Side-chain substitutions in a minibinder for proteasome assembly chaperone 4

The target is proteasome assembly chaperone 4 from Eucarida: MEGMDEIAPGLGLQEFCSQQGDSTIYYHLLNLSGSVYVWVGTEQGNLEGMVAALGSRLGPSAVTTLLGSSDAQSLQASHLAERLQRRTQRHILLSLNLPSDELIPHVEQRLLEELCVV

The starting design is an 84-residue minibinder: SLLTEEQQEEILQLFAELGGRMYERNGKLTVELESKDPKKPAVAFIYIEVIDGESNLVIDKVYKDENGEEEVLTLDFILPDSNQ

This is the structural model for those sequences.
């Protein structure tokens, strides 16, 4: 079951959710010009960290950690941001707040469906 | 057109809801967020600034380098024009 709710469409804000097993996953997107901010988590208002993946015409994405996580999820967040940047060709600002790395493939697929609409 | 103050606050509230403090800093409404990694402390200041006639979401990461000196990494992201 997915909920789609657009809070401020003139500002590029989107909210929706997805379901994987017993987990309800919430998504908050801020669509920017050539960039996107993504918050994803299972608990509203959680901030485990924040990373940026910036595109480069001459090579791979530059990935940097803005706010580090209290657990090991920062590496997975950086890898996801890099993959999202490559697939969307947008700069990615990502806050990944999942209770388990096992949810990442589902989250990635759902985000790509939203961001790579043809 | 540039974002109104109300629209700017709506965007910044998205970050404040993550546990950030919202207050005026250097004349600009700003959200302050802290790193939760105790081994790599850092603070992010998030605000909106007009750069070359476009509103930008700006993030200043303030942290200490290996010598204990304050460093700032700044990223900016162009916000869409609100008048379409």
């Amino acid at each position: 079951m997915e909920g789609m709710d657009e809070i401020a469409p003139g500002l590029g804000l989107q909210e929706f959710c997805s379901q994987q097993g017993d987990s309800t996953i919430y998504y908050h997107l801020l669509n920017l010009s050539g960039s996107v901010y993504v918050w994803v988590g299972t608990e509203q208002g959680n901030l485990e960290g924040m990373v940026a993946a910036l595109g480069s015409r001459l090579g791979p994405s530059a990935v940097t950690t803005l706010l580090g996580s209290s657990d090991a999820q920062s590496l997975q967040a950086s890898h996801l941001a890099e993959r999202l940047q490559r697939r969307t060709q947008r700069h990615i600002l990502l806050s990944l707040n999942l209770p388990s790395d096992e949810l990442i493939p589902h989250v990635e697929q759902r985000l790509l469906e939203e961001l790579c609409v043809v | 057109s540039l974002l109104t103050e109300e629209q700017q606050e709506e965007i910044l509230q998205l970050f404040a809801e993550l546990g950030g403090r919202m207050y005026e800093r250097n004349g600009k409404l700003t959200v302050e967020l802290e790193s939760k990694d105790p081994k790599k402390p850092a603070v992010a200041f998030i605000y909106i600034e007009v750069i070359d006639g476009e509103s930008n979401l700006v993030i200043d990461k303030v942290y200490k380098d290996e010598n204990g000196e304050e460093e700032v990494l700044t990223l900016d992201f162009i916000l869409p024009d609100s008048n379409q």

The site is a largely hydrophobic surface of target strands and their adjoining loops. The binder's first helix runs from target Leu11 past Leu30 and Tyr37 to Trp39 and Leu47. Binder strands cover target Leu66 and Leu67, a binder loop forms hydrogen bonds with target Gly68, and the binder's last strand and tail lie beside target Leu32 and Ser33. All structures and binding effects described here are computed, and none is measured. Each variant is made from the reference, the best design up to that point, and compared with it.

1. F77T replaces a ring in the binder's last strand that rests against target Leu32, Ser35 and Leu54. The variant is predicted to bind far worse, and no reliable bound arrangement emerges. Threonine is probably too small and polar to fill the space between the leucines.

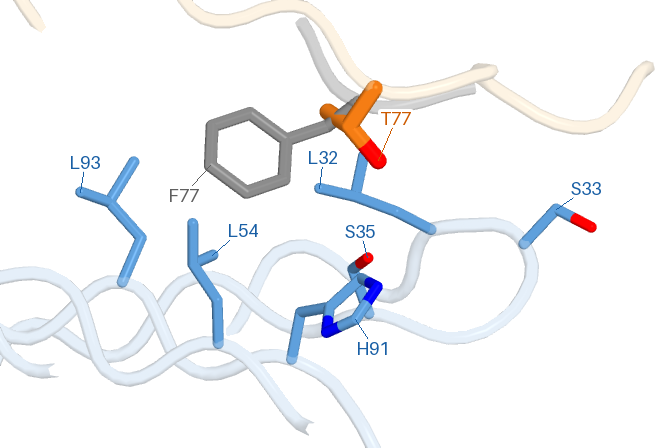
F77T, overlaid on the reference pose, is shown near target Leu32, Ser35 and Leu54, with the old side chain gray, the new one orange and target residues blue. Here and below, any dashes link polar atoms that lie close in one sampled model; the text goes by what most predictions agree on, which may be fewer bonds.

2. K36Q and A44Y are made together. Binder Lys36, in a loop, hydrogen-bonds to the backbones of target Leu47 and Gly68, while Ala44, in the third strand, touches target Leu67. The pair is expected to reduce affinity greatly. The binder cannot be placed with confidence, and a disturbed loop, crowding by tyrosine or both may be responsible.

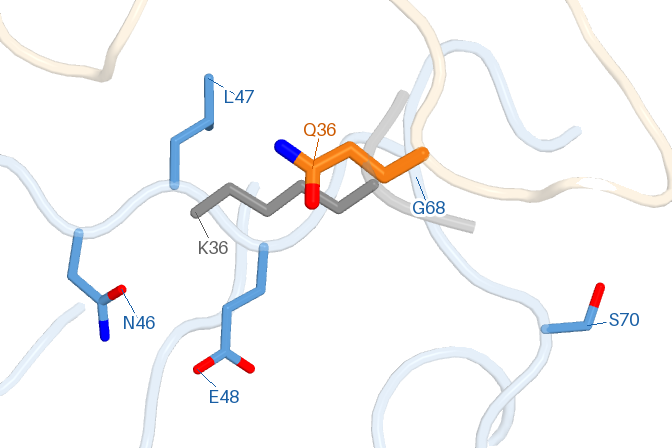
K36Q is shown beside target Leu47, Glu48 and Gly68.

3. K36Y alone puts an aromatic ring at the loop position that links target Leu47 and Gly68. It is far inferior by the score. The tyrosine only grazes Leu47, both hydrogen bonds disappear, and binder Asp37 loses its backbone bond to Gly68. Among other shifts, binder Phe77 leaves target Leu54. The ring seems to displace the loop, showing how backbone bonds can depend on a side chain.

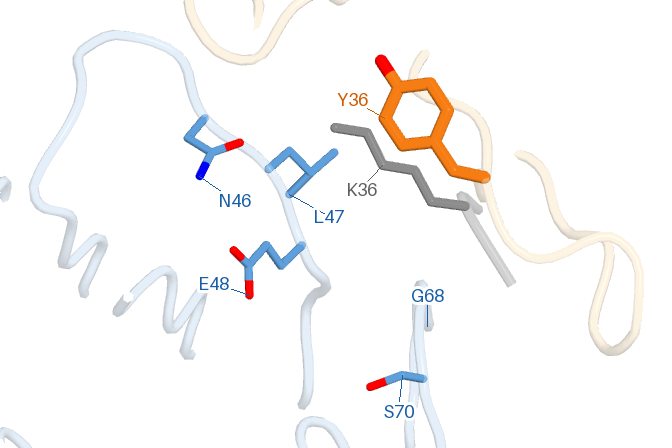
K36Y is shown with target Asn46, Leu47 and Gly68.

4. L73R changes a residue of the binder's last strand that only brushes target Thr64 and Leu66. It is predicted to impair binding severely and yields no dependable pose. The sparse original contacts do not explain so large an effect, though a charge may be poorly tolerated beside Leu66.

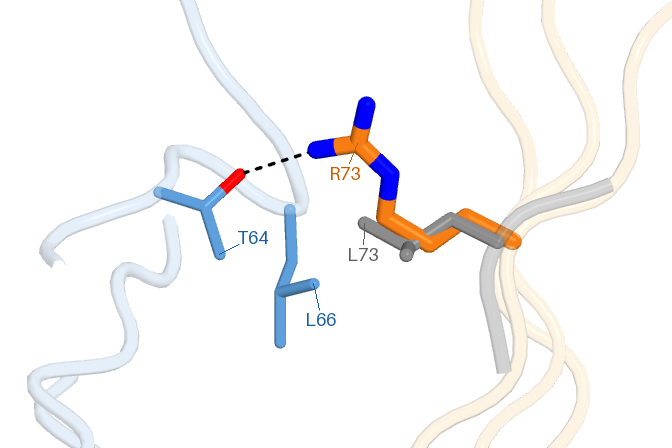
L73R is shown next to target Thr64 and Leu66.

5. P80D replaces a proline in the binder's tail that lies against target Leu32. The variant is predicted to bind better and becomes the reference. Asp80 makes only glancing contact with target Asn31, Leu32 and Ser33, so added packing is not the explanation. A polar, less constrained residue may suit this edge of the site.

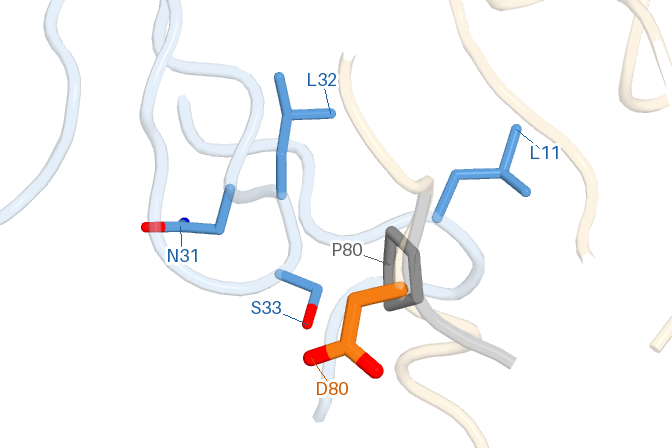
P80D is shown near target Asn31, Leu32 and Ser33.

6. K36H exchanges the binder lysine, which in this reference rests on target Leu47 as well as making its two hydrogen bonds. Predicted binding is far worse, and the pose is uncertain. As with tyrosine, a rigid ring probably cannot follow the path of the slender lysine chain.

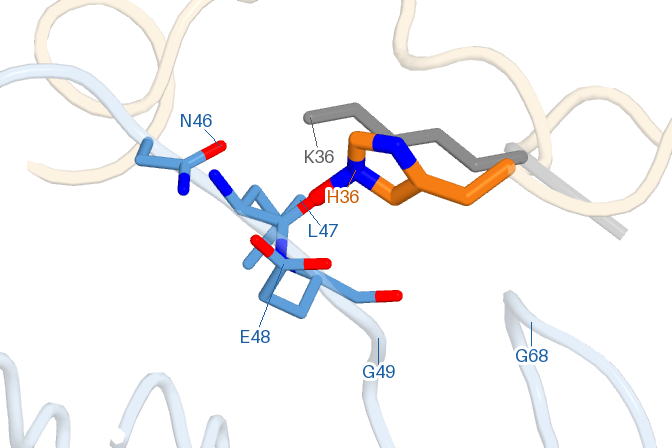
K36H is shown beside target Leu47, Glu48 and Gly68.

7. I11L and A44L alter binder Ile11, which meets target Leu11 from the first helix, and Ala44, which faces target Leu67. Together they are expected to reduce affinity. Both leucines keep the old contact, with position 11 also reaching target Leu30 and position 44 reaching Leu66. Extra contacts evidently need not mean a better fit. Crowding is plausible, but neither substitution can be singled out.

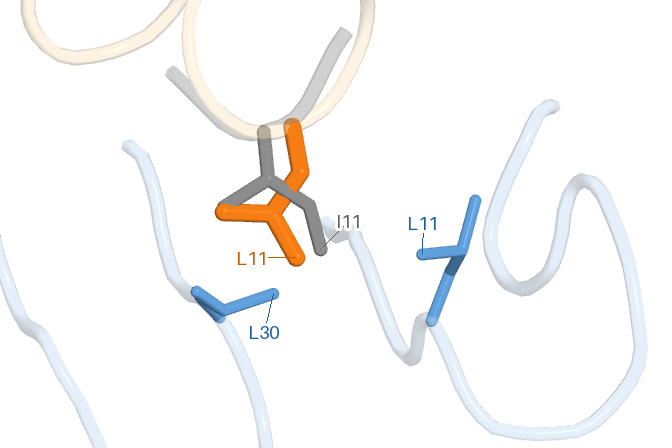
I11L is shown against target Leu11 and Leu30.

8. S82N changes a binder tail residue with no lasting contact with the target. Predicted binding is essentially unchanged, and the reference keeps serine. The asparagine merely skims target Pro9, apparently too lightly to matter.

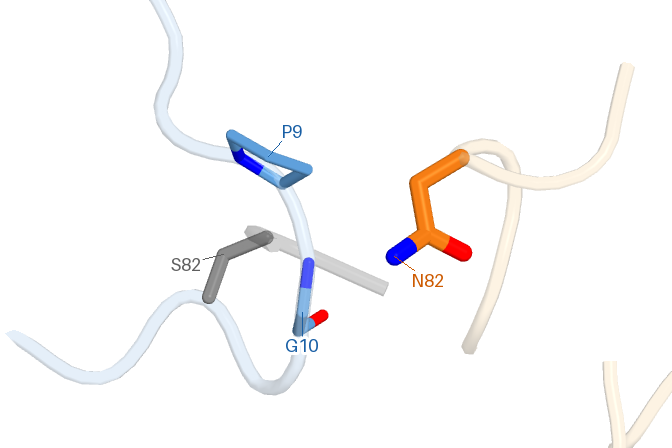
S82N is shown near target Pro9 and Gly10, with the reference binder overlaid on the variant's pose.

9. D37N accompanies A44M. Binder Asp37 lies against target Gly68 and Ser69 and shares a backbone hydrogen bond with Gly68, while Ala44 touches target Leu67. The variant is inferior by the score. Asn37 loses the bond and most of the contact. Met44 spreads over target Met50, Leu66 and Leu67, and binder Leu33 parts from Leu67. Methionine may displace its neighbor, although the loop substitution could equally carry the cost.

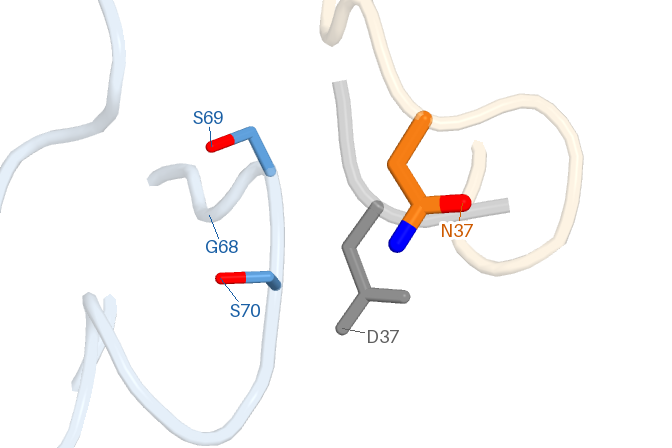
D37N is shown beside target Gly68, Ser69 and Ser70.

10. F15R replaces a ring on the binder's first helix that contacts target Tyr37 and Met50. A large loss of affinity is predicted, with no trustworthy pose. The likely cause is the exchange of nonpolar packing for a charge that is costly to bury.

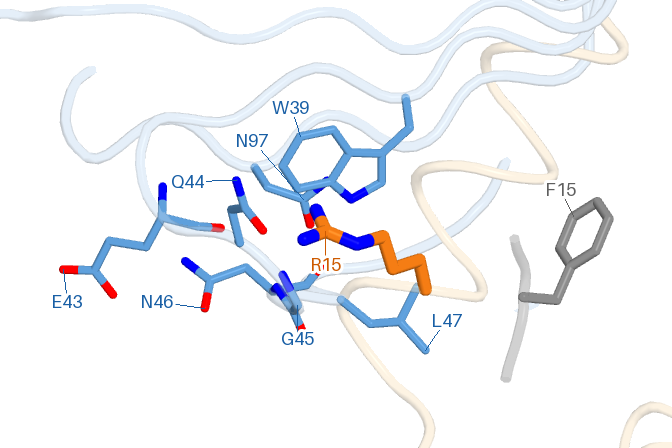
F15R, overlaid on the reference pose, is shown near target Trp39, Gly45 and Leu47.

11. I11V and K36I change the binder's helix contact with target Leu11 and its loop link to Leu47 and Gly68. The combination is predicted to bind far worse. Val11 touches target Leu11 and Leu30, whereas Ile36 has no persistent partner. The earlier single substitutions of Lys36 suggest that losing the lysine is the main cost, but valine's share is unknown.

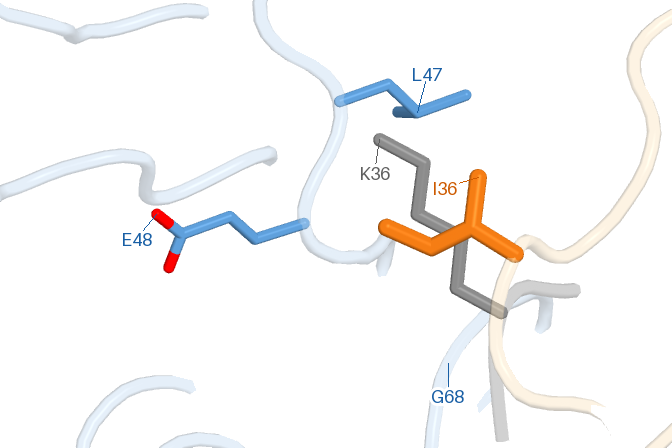
K36I is shown with target Leu47, Glu48 and Gly68.

12. E17N and S82P affect two peripheral binder residues: Glu17 in the first helix, which grazes target His28 and Gly45, and Ser82, which has no regular partner. The variant is superior by the score, and both substitutions pass into the reference. Asn17 only brushes Gly45 and Pro82 makes no stable contact here, so contacts do not explain the gain. Removing a charge or stiffening the tail might contribute.

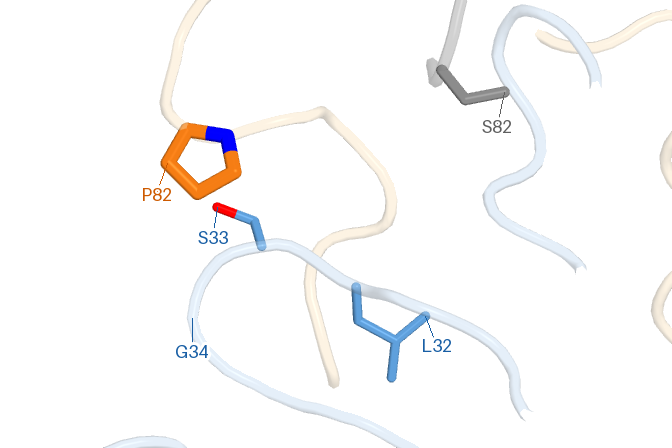
S82P is shown with target Leu32, Ser33 and Gly34, with the previous binder overlaid on the variant's pose.

13. E10A shortens a binder helix residue that lies across target Leu11 and Leu13. The score is about level, and the reference keeps glutamate. Alanine gives up both contacts, which suggests that they are worth little or that its strong helix preference offsets their loss.

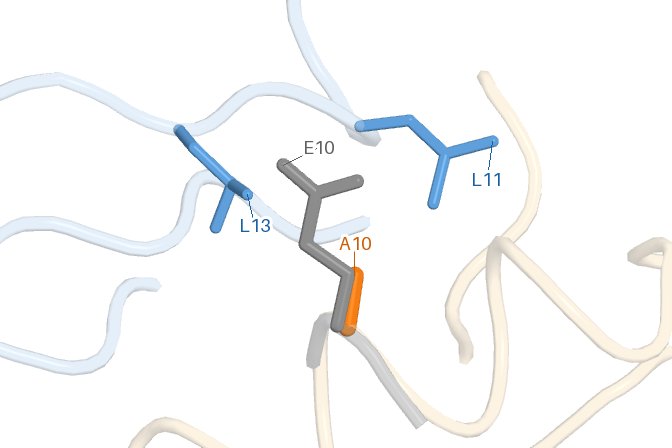
E10A is shown near target Leu11 and Leu13.

14. L79I moves the branch point of a binder tail side chain resting on target Leu32. It is predicted to improve binding and is carried forward. Ile79 still meets Leu32, and neighboring Asp80 now hydrogen-bonds to target Ser33. Branching closer to the backbone may hold the tail in a shape that favors this bond.

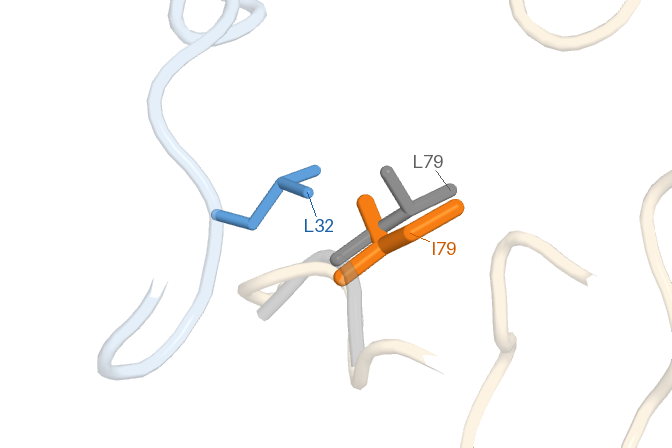
L79I is shown against target Leu32.

15. I11Y enlarges the binder helix residue that now contacts target Leu11 and Leu30. It is expected to reduce affinity. Tyrosine retains both contacts and hydrogen-bonds to the backbone of target Leu11. Binder Lys36 gains a salt bridge to target Glu48, while binder Glu10 loses target Leu13. The ring may shift the helix at a cost that the new polar interactions do not repay.

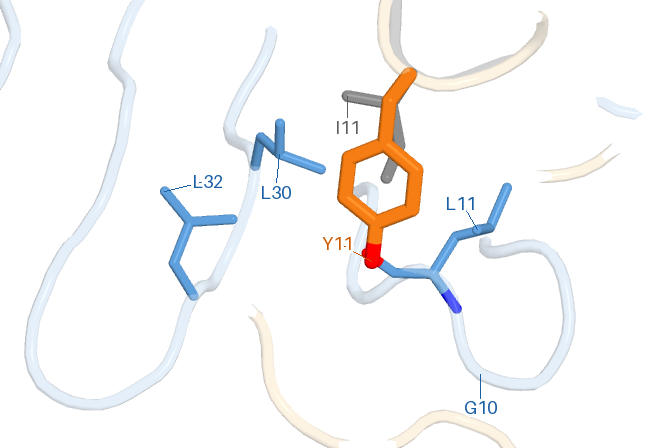
I11Y is shown among target Gly10, Leu11, Leu30 and Leu32.

16. I78T changes a residue in the binder's last strand that touches target Ser33 and pairs with it through a backbone hydrogen bond. The variant is predicted to bind about equally well, and isoleucine stays. Threonine preserves both interactions, probably because it is likewise branched near the backbone and suits a strand.

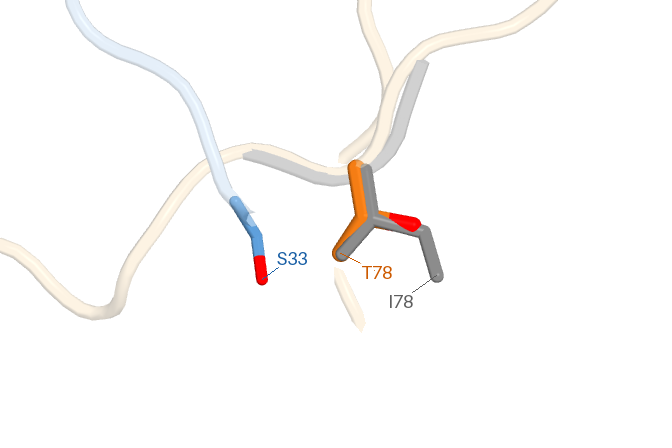
I78T is shown beside target Ser33.

The best design overall is variant 14, which carries E17N, L79I, P80D and S82P: SLLTEEQQEEILQLFANLGGRMYERNGKLTVELESKDPKKPAVAFIYIEVIDGESNLVIDKVYKDENGEEEVLTLDFIIDDPNQ

It is predicted to bind far better than the start, and its interface is modelled with confidence. In this final model binder Pro82 also lies against target Gly10 and Leu11.

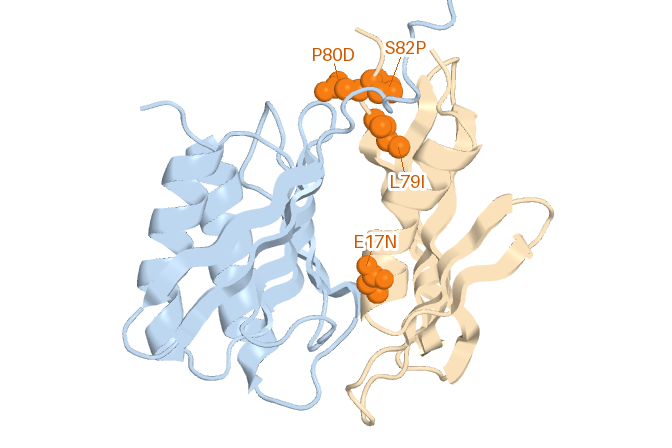
The final complex is shown with the target pale blue, the binder pale orange and the side chains that differ from the start as orange spheres.

For this target, the predictions favor a hydrophobic binder face bordered by backbone hydrogen bonds. They support phenylalanine at binder position 15, against target Tyr37 and Met50, and at 77, against Leu32 and Leu54, although each is compared with only one polar alternative. Binder Leu14, Leu18, Leu33, Ile59 and Leu75 complete the nonpolar face but are untested. Lysine is preferred at 36, where the loop bonds to target Leu47 and Gly68. In the tail, the favored residues are Ile79 on target Leu32 and Asp80 beside Ser33, with Pro82 and the helix residue Asn17 supported only as a pair. Positions 10 and 78 tolerate alanine and threonine, respectively.

The predictions disfavor arginine at binder positions 15 and 73, threonine at 77, rings at 36 and tyrosine at 11. Keeping Ala44 small also appears prudent, though every larger residue there comes with a second substitution.